# Fitting a Nanobody to an Acidic Helical Surface

How does a protein grip a surface where carboxylates lie beside leucine and isoleucine? Covering the nonpolar side chains is favorable, but any charged group stripped of water in the process needs a new partner. That is the problem posed by this largely helical site on the large polyvalent protein associated domain-containing protein of the Colletotrichum gloeosporioides species complex.

Target sequence: MMPYTRLQPRIIYHTAGFHVLNTDGDVKRQSRLAVQDLRHLFPNSSVTVETVWHGDTAHTVIDIQGGFIDSDRYATAFEIMKDLFMGYSISTSTTELPILVE

Starting nanobody: QVQLQESGGGLVQPGGSLRLSCAASGFTFKYYLMSWVRQAPGEGREWVSDISGFDSSTFYADSVKGRFTIARDNVKNTLYLLMDSLKSDDTAVYYCARMRFAMPRSVSGATHWGQGTQVTVSS

In silico complex, binder last:
């Protein structure tokens, strides 16, 4: 069989999470819009939203799970989140499955 | 920064043709639904055409079907509108727009706009 045509690993995520600090009415409305857009971008993934408590602080968490999330689509997801949540703090989390792309 | 820059507008006689271009930068162009929207003098904005980022499916307002063709070049990050059989009713400022994925075929789905290019169809 032919050897690798690309010698560096390509990053593929199994999950991606977006944590919006503060859970108010505007965040909840924008989260519904975000989930709609992300489901179109990741048709083979599960996209969910929930409120998660870290001590006294509530985060709205949007998760994308499954369907292999390549780095370009992840960057696009972050673009969507920045547009919809201007003025809020967003932090991210990912679970990587490094694979070699031939 | 998202940037959209339209060009190719001008003055043309009825029945004439124009090609509009929109140079895009600052985002991952190939995935986005992109649209042309127009605004005639004294009117609100009217959605004209969409092209999908995934399969390049195209959609047109009834007023332009058969006369206008939307296209994209994902290598050059450029959106096009080929306009044939132009009528005086097509006189407008034409805007390139980046769309929400979930809100196609609408003005309200546009999140980012170019500055527009004037098309004038005059006999």
């Amino acid at each position: 069989m032919m050897p690798y045509t690309r010698l560096q690993p390509r990053i593929i995520y199994h999950t991606a999470g977006f944590h919006v600090l503060n859970t108010d009415g505007d965040v909840k409305r924008q989260s519904r819009l975000a989930v709609q857009d992300l489901r179109h971008l990741f048709p083979n993934s599960s996209v969910t939203v929930e409120t998660v408590w870290h001590g006294d602080t509530a985060h709205t968490v949007i998760d994308i799970q499954g369907g292999f999330i390549d780095s370009d689509r992840y960057a696009t997801a972050f673009e969507i989140m920045k547009d919809l949540f201007m003025g809020y703090s967003i932090s991210t989390s990912t679970t990587e499955l490094p694979i070699l792309v031939e | 920064q998202v940037q959209l820059q339209e060009s190719g507008g001008g003055l043309v006689q009825p029945g004439g043709s124009l090609r509009l271009s929109c140079a895009a930068s600052g985002f991952t162009f190939k995935y986005y639904l992109m649209s042309w929207v127009r605004q005639a003098p004294g009117e609100g904005r009217e959605w004209v055409s969409d092209i999908s980022g995934f399969d390049s499916s195209t959609f047109y307002a009834d007023s332009v079907k058969g006369r206008f063709t939307i296209a994209r070049d994902n290598v050059k990050n450029t959106l096009y509108l080929l306009m044939d059989s132009l009528k005086s009713d097509d006189t407008a400022v034409y805007y390139c727009a980046r769309m929400r994925f979930a809100m196609p075929r609408s003005v309200s789905g546009a999140t980012h706009w170019g500055q527009g290019t004037q098309v004038t169809v005059s006999s």

Every structure and binding outcome here is computed, not measured. Residues are numbered sequentially along each chain, without an antibody numbering scheme.

The nanobody uses all three binding loops. CDR1 lies along the target helix bearing D72, T76 and E79, CDR2 meets target L41 and R73, and CDR3 reaches from target D37 across to D83. Each candidate is made from the best design so far and compared with it.

## 1. Y32W

Problem: What follows when tyrosine 32 in CDR1 becomes the larger tryptophan?

Solution: Y32W is predicted to be beneficial and is carried forward. Tyrosine rests against target T76 and hydrogen-bonds to E79. Tryptophan does both and also presses against target E79 and I80, so it probably gains by covering more surface while still donating a hydrogen bond.

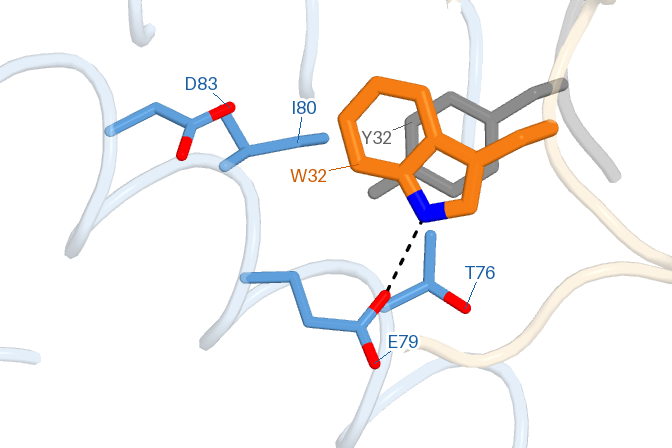
Y32W beside target T76, E79, I80 and D83, with the old side chain gray, the new one orange and target residues blue. Dashes in these pictures mark polar contacts in a single prediction; a bond that most other predictions lack is treated as absent in the text.

## 2. R98E

Problem: What does reversing a charge at the base of CDR3 do?

Solution: With R98E, predicted binding is far weaker, so arginine stays. Binder R98 forms a salt bridge with target D83. The candidate cannot be placed reliably on the target, but glutamate would presumably turn that attraction into repulsion.

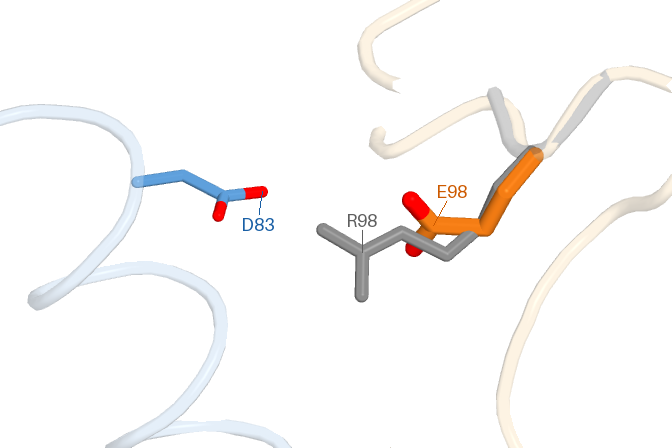
R98E near target D83, overlaid on the earlier design's pose.

## 3. Y31K, R100K and F101L

Problem: How does the binder fare with lysines at 31 in CDR1 and 100 in CDR3, plus leucine at 101?

Solution: It is predicted to bind far worse and is set aside. Beforehand, binder Y31 lies against target D72 and R73, binder R100 pairs with target D37, and binder F101 touches target D37, L41, T76 and I80. No dependable arrangement emerges afterward, and this candidate alone cannot tell us which change is responsible.

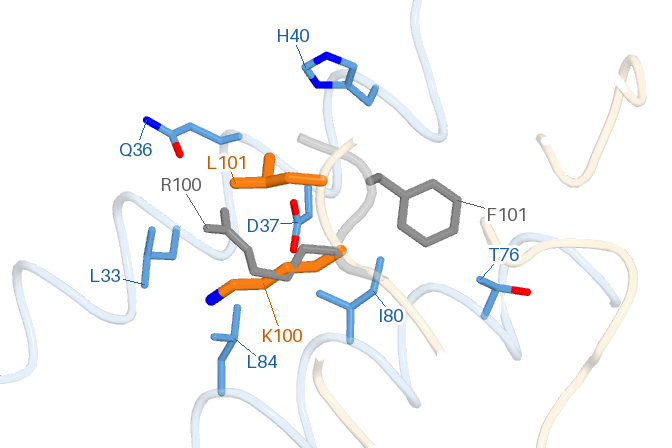
F101L and R100K overlaid on the earlier pose, near target L33, Q36, D37, H40, T76 and I80.

## 4. F101L

Problem: What happens when leucine replaces the phenylalanine in CDR3 on its own?

Solution: The candidate is predicted to bind far more tightly and becomes the best design so far. Leucine gives up target T76 and I80 and sits against H40 and L41, while its backbone hydrogen-bonds to D37. Elsewhere, binder T28 meets target D72, binder Y31 bonds to target D70, and binder A102 settles against target D37.

The smaller side chain may let the loops seat better. This also points to the lysines, singly or together, as the trouble in candidate 3.

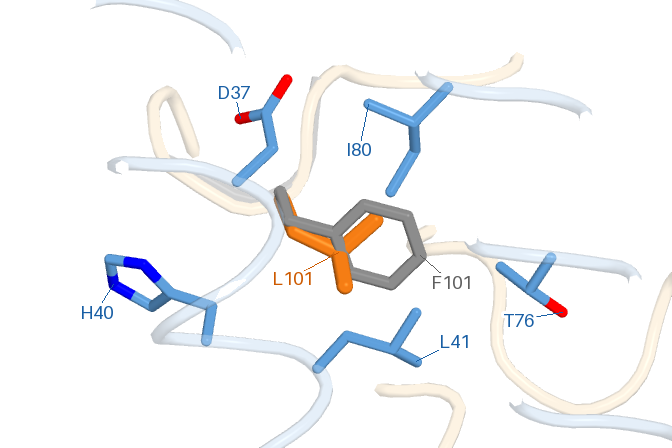
F101L among target D37, H40, L41, T76 and I80.

## 5. R100T

Problem: Suppose the long, charged arginine at 100 in CDR3 becomes a short, neutral threonine. What then?

Solution: R100T is predicted to be strongly deleterious and is dropped. Arginine forms a salt bridge with target D37, lies along L33, and hydrogen-bonds to Q36 and the L33 backbone. The candidate's placement is uncertain, but threonine probably cannot span those partners.

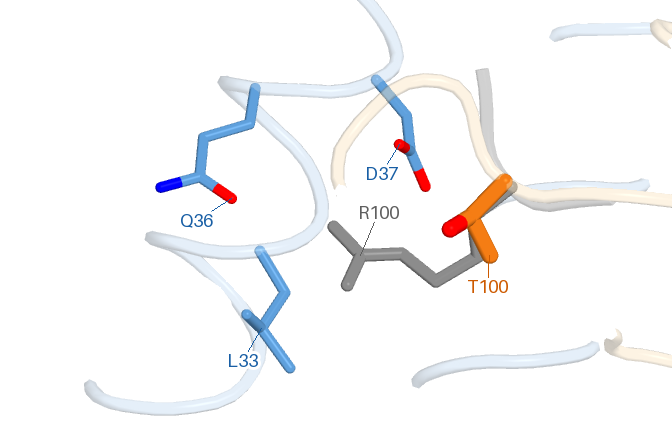
R100T overlaid on the earlier pose, with target L33, Q36 and D37.

## 6. Y31M

Problem: How does flexible methionine compare with tyrosine at 31 in CDR1?

Solution: Y31M is predicted to be about neutral, and tyrosine stays. Methionine still touches target D72, R73 and T76 but loses L41 and the hydrogen bond to D70, while binder L101 leaves target H40. Those contacts seem to be dispensable or compensated for.

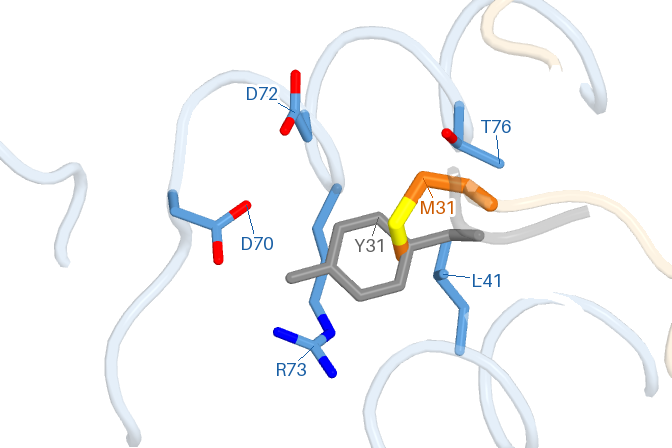
Y31M with target L41, D70, D72, R73 and T76.

## 7. F27N, T28R and K30H

Problem: What comes of putting asparagine, arginine and histidine into CDR1 together?

Solution: Predicted binding is much weaker, and none is kept. In the best design so far, binder F27 only grazes target E79, binder T28 bonds to it through both backbone and side chain, and binder K30 pairs with target D72. Disturbing these polar links could explain the loss, but there is no trustworthy structure to confirm it.

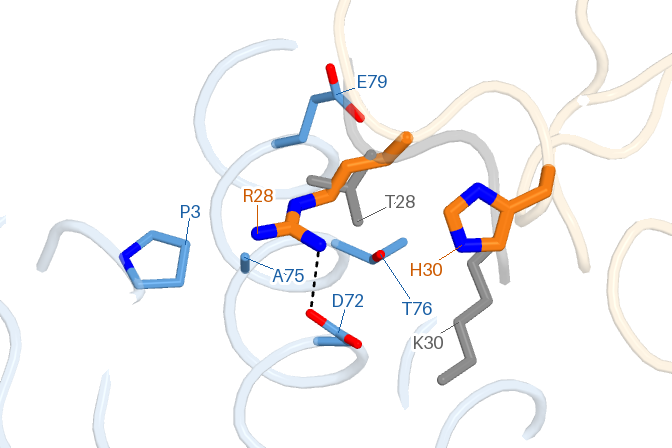
T28R and K30H near target P3, D72, A75, T76 and E79.

## 8. T28N

Problem: Does it matter whether position 28 in CDR1 offers a hydroxyl or an amide?

Solution: The T28N candidate is predicted to bind worse, so threonine remains. Asparagine keeps the backbone bond to target E79 but trades the side-chain bond for others, to target T76 and the D72 backbone. Binder Y31 also loses its bond to target D70. A charged partner may be worth more here than neutral ones.

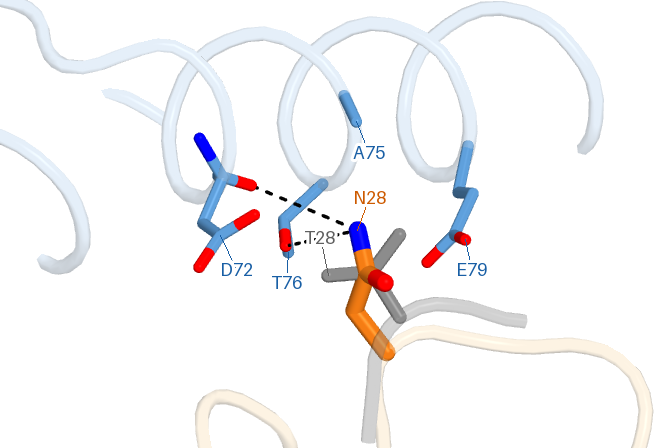
T28N with target D72, A75, T76 and E79.

## 9. L101H

Problem: What is the effect of a polar histidine ring at 101 in CDR3?

Solution: L101H is predicted to be highly deleterious, and leucine is retained. Histidine touches target H40 but loses L41 and the backbone bond to D37, and binder A102 no longer rests against that aspartate. Since phenylalanine also trails leucine, this spot appears to prefer a branched aliphatic shape to a flat ring.

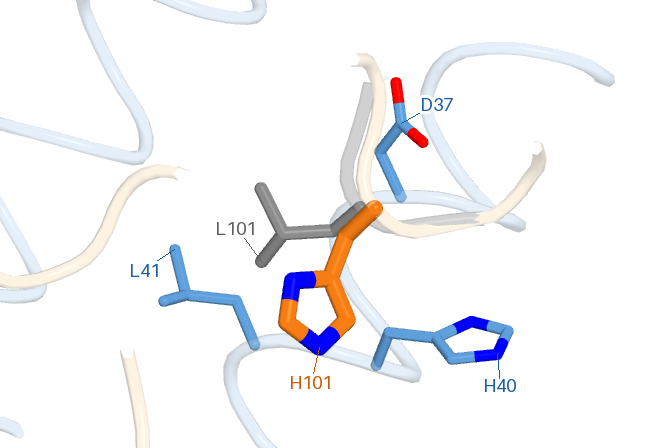
L101H beside target D37, H40 and L41.

## 10. W32F

Problem: How does exchanging one aromatic for another, tryptophan for phenylalanine, play out in CDR1?

Solution: This candidate is predicted to bind far more weakly, so tryptophan stays. Phenylalanine still contacts target T76, E79 and I80, and binder L101 even gains contact with target D37. But the hydrogen bond to target E79 disappears. Covering a carboxylate without the donor that tyrosine and tryptophan both supply is the likely cost.

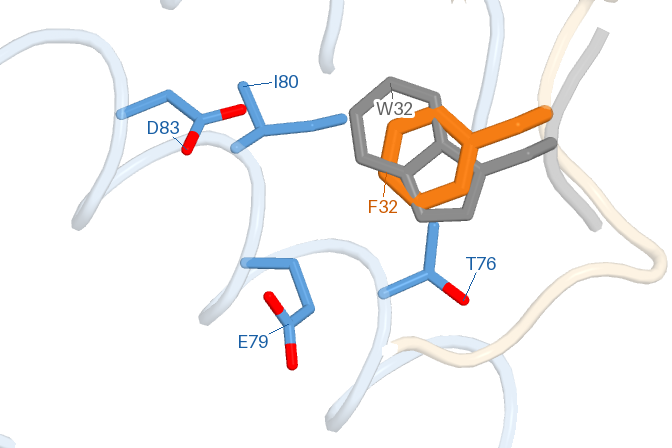
W32F with target T76, E79, I80 and D83.

## 11. T28Q

Problem: What does the longer amide of glutamine do at 28 in CDR1?

Solution: Predicted binding is weaker with T28Q, which is not kept. Glutamine lies against target A75, T76 and E79 and preserves the backbone bond. As with asparagine, the side-chain bond to target E79 goes, as does the bond from binder Y31 to target D70. Candidate 6 tolerates the latter loss, making the former the likelier cause.

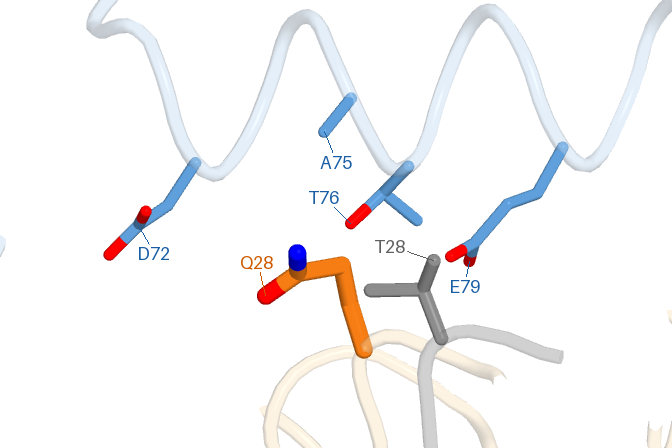
T28Q near target D72, A75, T76 and E79.

## 12. Y31F, R100Y and L101Y

Problem: What if CDR1 takes phenylalanine at 31 while CDR3 takes tyrosines at 100 and 101?

Solution: The combination is predicted to bind much worse and is discarded. Its position on the target is unresolved. Chemically, it removes the hydroxyl that bonds to target D70 and the charge that pairs with D37, and returns a ring to binder position 101. Their effects cannot be separated.

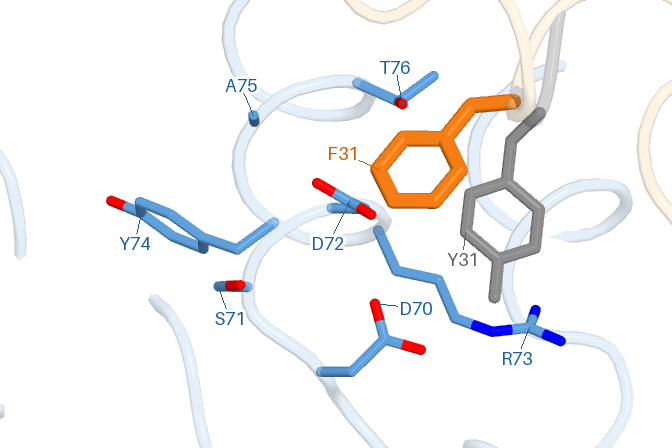
Y31F overlaid on the earlier pose, along target D70 through T76.

## 13. T28W, R100M and L101N

Problem: How do tryptophan in CDR1 and methionine and asparagine in CDR3 work together?

Solution: They are predicted to be strongly deleterious and are left behind. No reliable complex is modelled. Plausible contributors are the loss of the hydroxyl facing target E79, the charge facing D37 and the nonpolar surface facing L41.

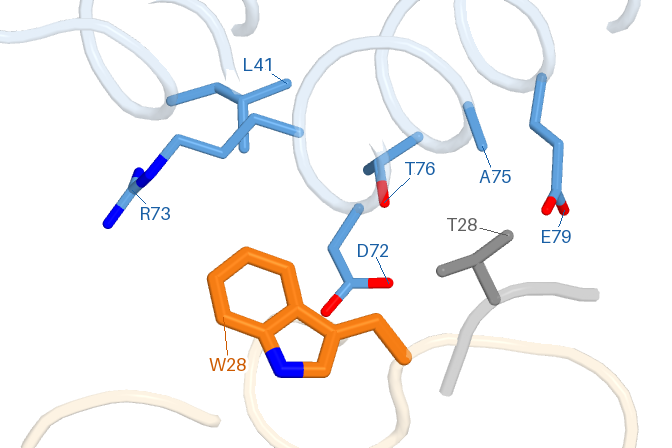
T28W with target L41, D72, R73, A75, T76 and E79.

## 14. R100K

Problem: Lysine and arginine are both positive. What happens when this swap in CDR3 is the only change?

Solution: The R100K candidate is predicted to bind far more weakly, so arginine is kept. The prediction finds no convincing placement for the candidate. Charge alone seems insufficient: arginine's flat guanidinium can engage target D37, Q36 and the L33 backbone at once, which lysine's single amine probably cannot. This change could by itself account for candidate 3.

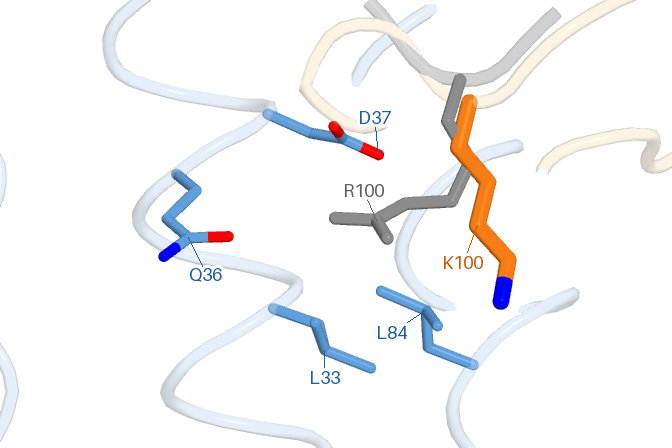
R100K near target L33, Q36, D37 and L84.

## 15. Y31F, W32Q and F54I

Problem: What results from phenylalanine and glutamine in CDR1, joined by isoleucine in CDR2?

Solution: The candidate is predicted to bind worse and is not adopted. Binder F31 keeps tyrosine's ring contacts but lacks its bond to target D70. Binder Q32 bonds to target E79 without tryptophan's broad contact, and binder I54 only brushes target H40, L41 and R73, where phenylalanine sits closely. Binder L101 gains contact with target D37, but looser packing overall may outweigh that.

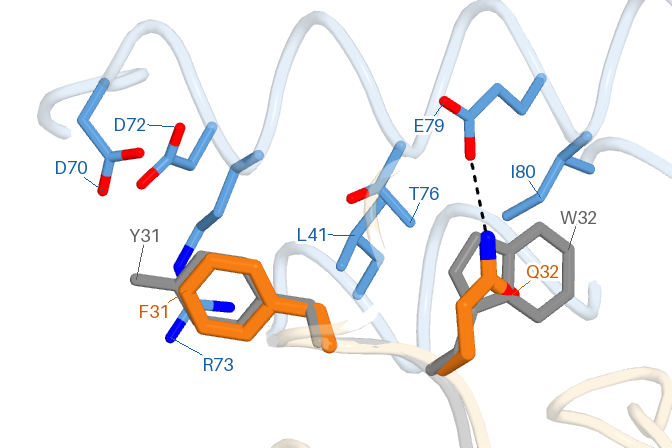
Y31F and W32Q among target L41, D70, D72, R73, T76, E79 and I80.

## 16. F27M, K30T and F54T

Problem: What results from methionine and threonine in CDR1, with another threonine in CDR2?

Solution: Predicted binding is stronger, and all three changes are carried forward. Binder M27, like phenylalanine, hardly reaches target E79. Binder T30 replaces a salt bridge to target D72 with a hydrogen bond and close contact, while binder T54 keeps target L41 but releases H40 and R73.

Elsewhere, binder R98 adds a salt bridge to target E79, and binder Y31 shifts its packing from target T76 to D70. These adjustments may explain the gain, though no single change can claim it.

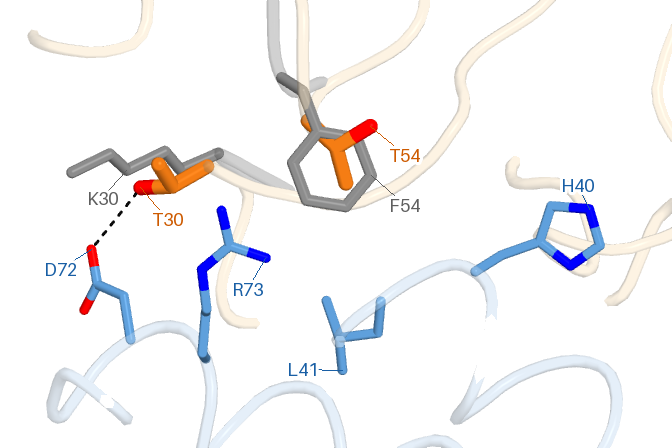
F54T and K30T with target H40, L41, D72 and R73.

## 17. T28R, Y31R and R100K

Problem: How does this acidic site respond to two arginines in CDR1 and lysine in CDR3?

Solution: The candidate is predicted to bind far worse and is rejected. It has no well-defined position on the target. The changes replace side chains that bond to target E79, D70 and D37, and R100K is already predicted to be very costly alone. Extra positive charge apparently cannot stand in for that geometry.

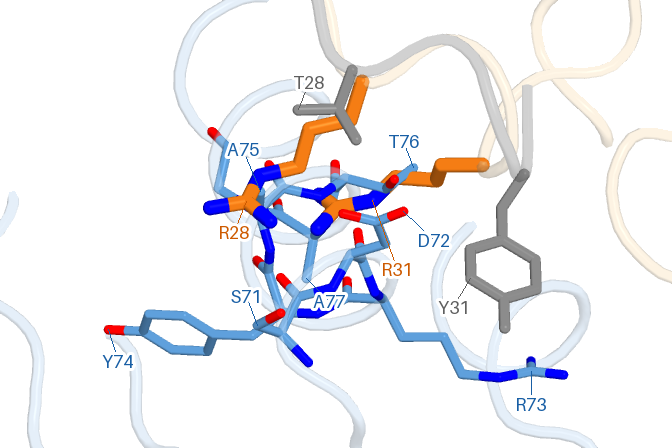
Y31R and T28R overlaid on the earlier pose, along target S71 through F78.

## What the target asks of a binder

Candidate 16 is the best overall. It carries F27M, K30T, Y32W, F54T and F101L and is predicted to bind far better than the start, with a confidently modelled interface.

Final nanobody: QVQLQESGGGLVQPGGSLRLSCAASGMTFTYWLMSWVRQAPGEGREWVSDISGTDSSTFYADSVKGRFTIARDNVKNTLYLLMDSLKSDDTAVYYCARMRLAMPRSVSGATHWGQGTQVTVSS

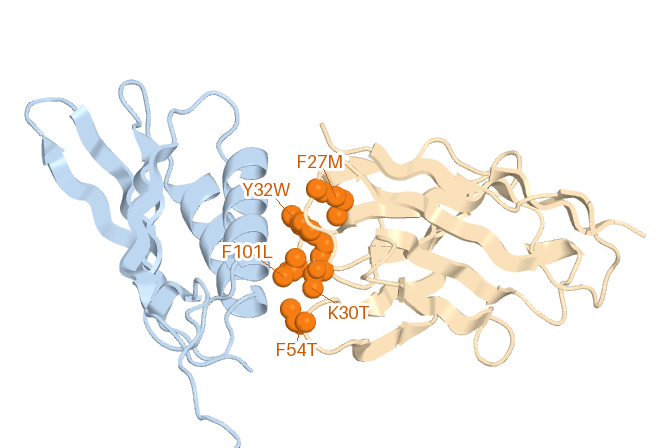
The whole final complex, with the target pale blue, the binder pale orange and side chains that differ from the start as orange spheres.

In CDR3, the predictions favor arginine at 98 for target E79 and D83, arginine specifically at 100 for target D37 and L33, and leucine at 101 against target H40 and L41. In CDR1, they favor well-placed donors to target E79: a small threonine at 28 and a broad tryptophan at 32.

Binder position 31 accepts tyrosine or methionine, while M27, T30 and T54 are supported only as a group. The predictions argue against an acid at binder position 98, lysine or threonine at 100, rings at 101, amides at 28 and a ring without a donor at 32. They favor giving the target's carboxylates partners of suitable reach and shape, with snug nonpolar contact alongside.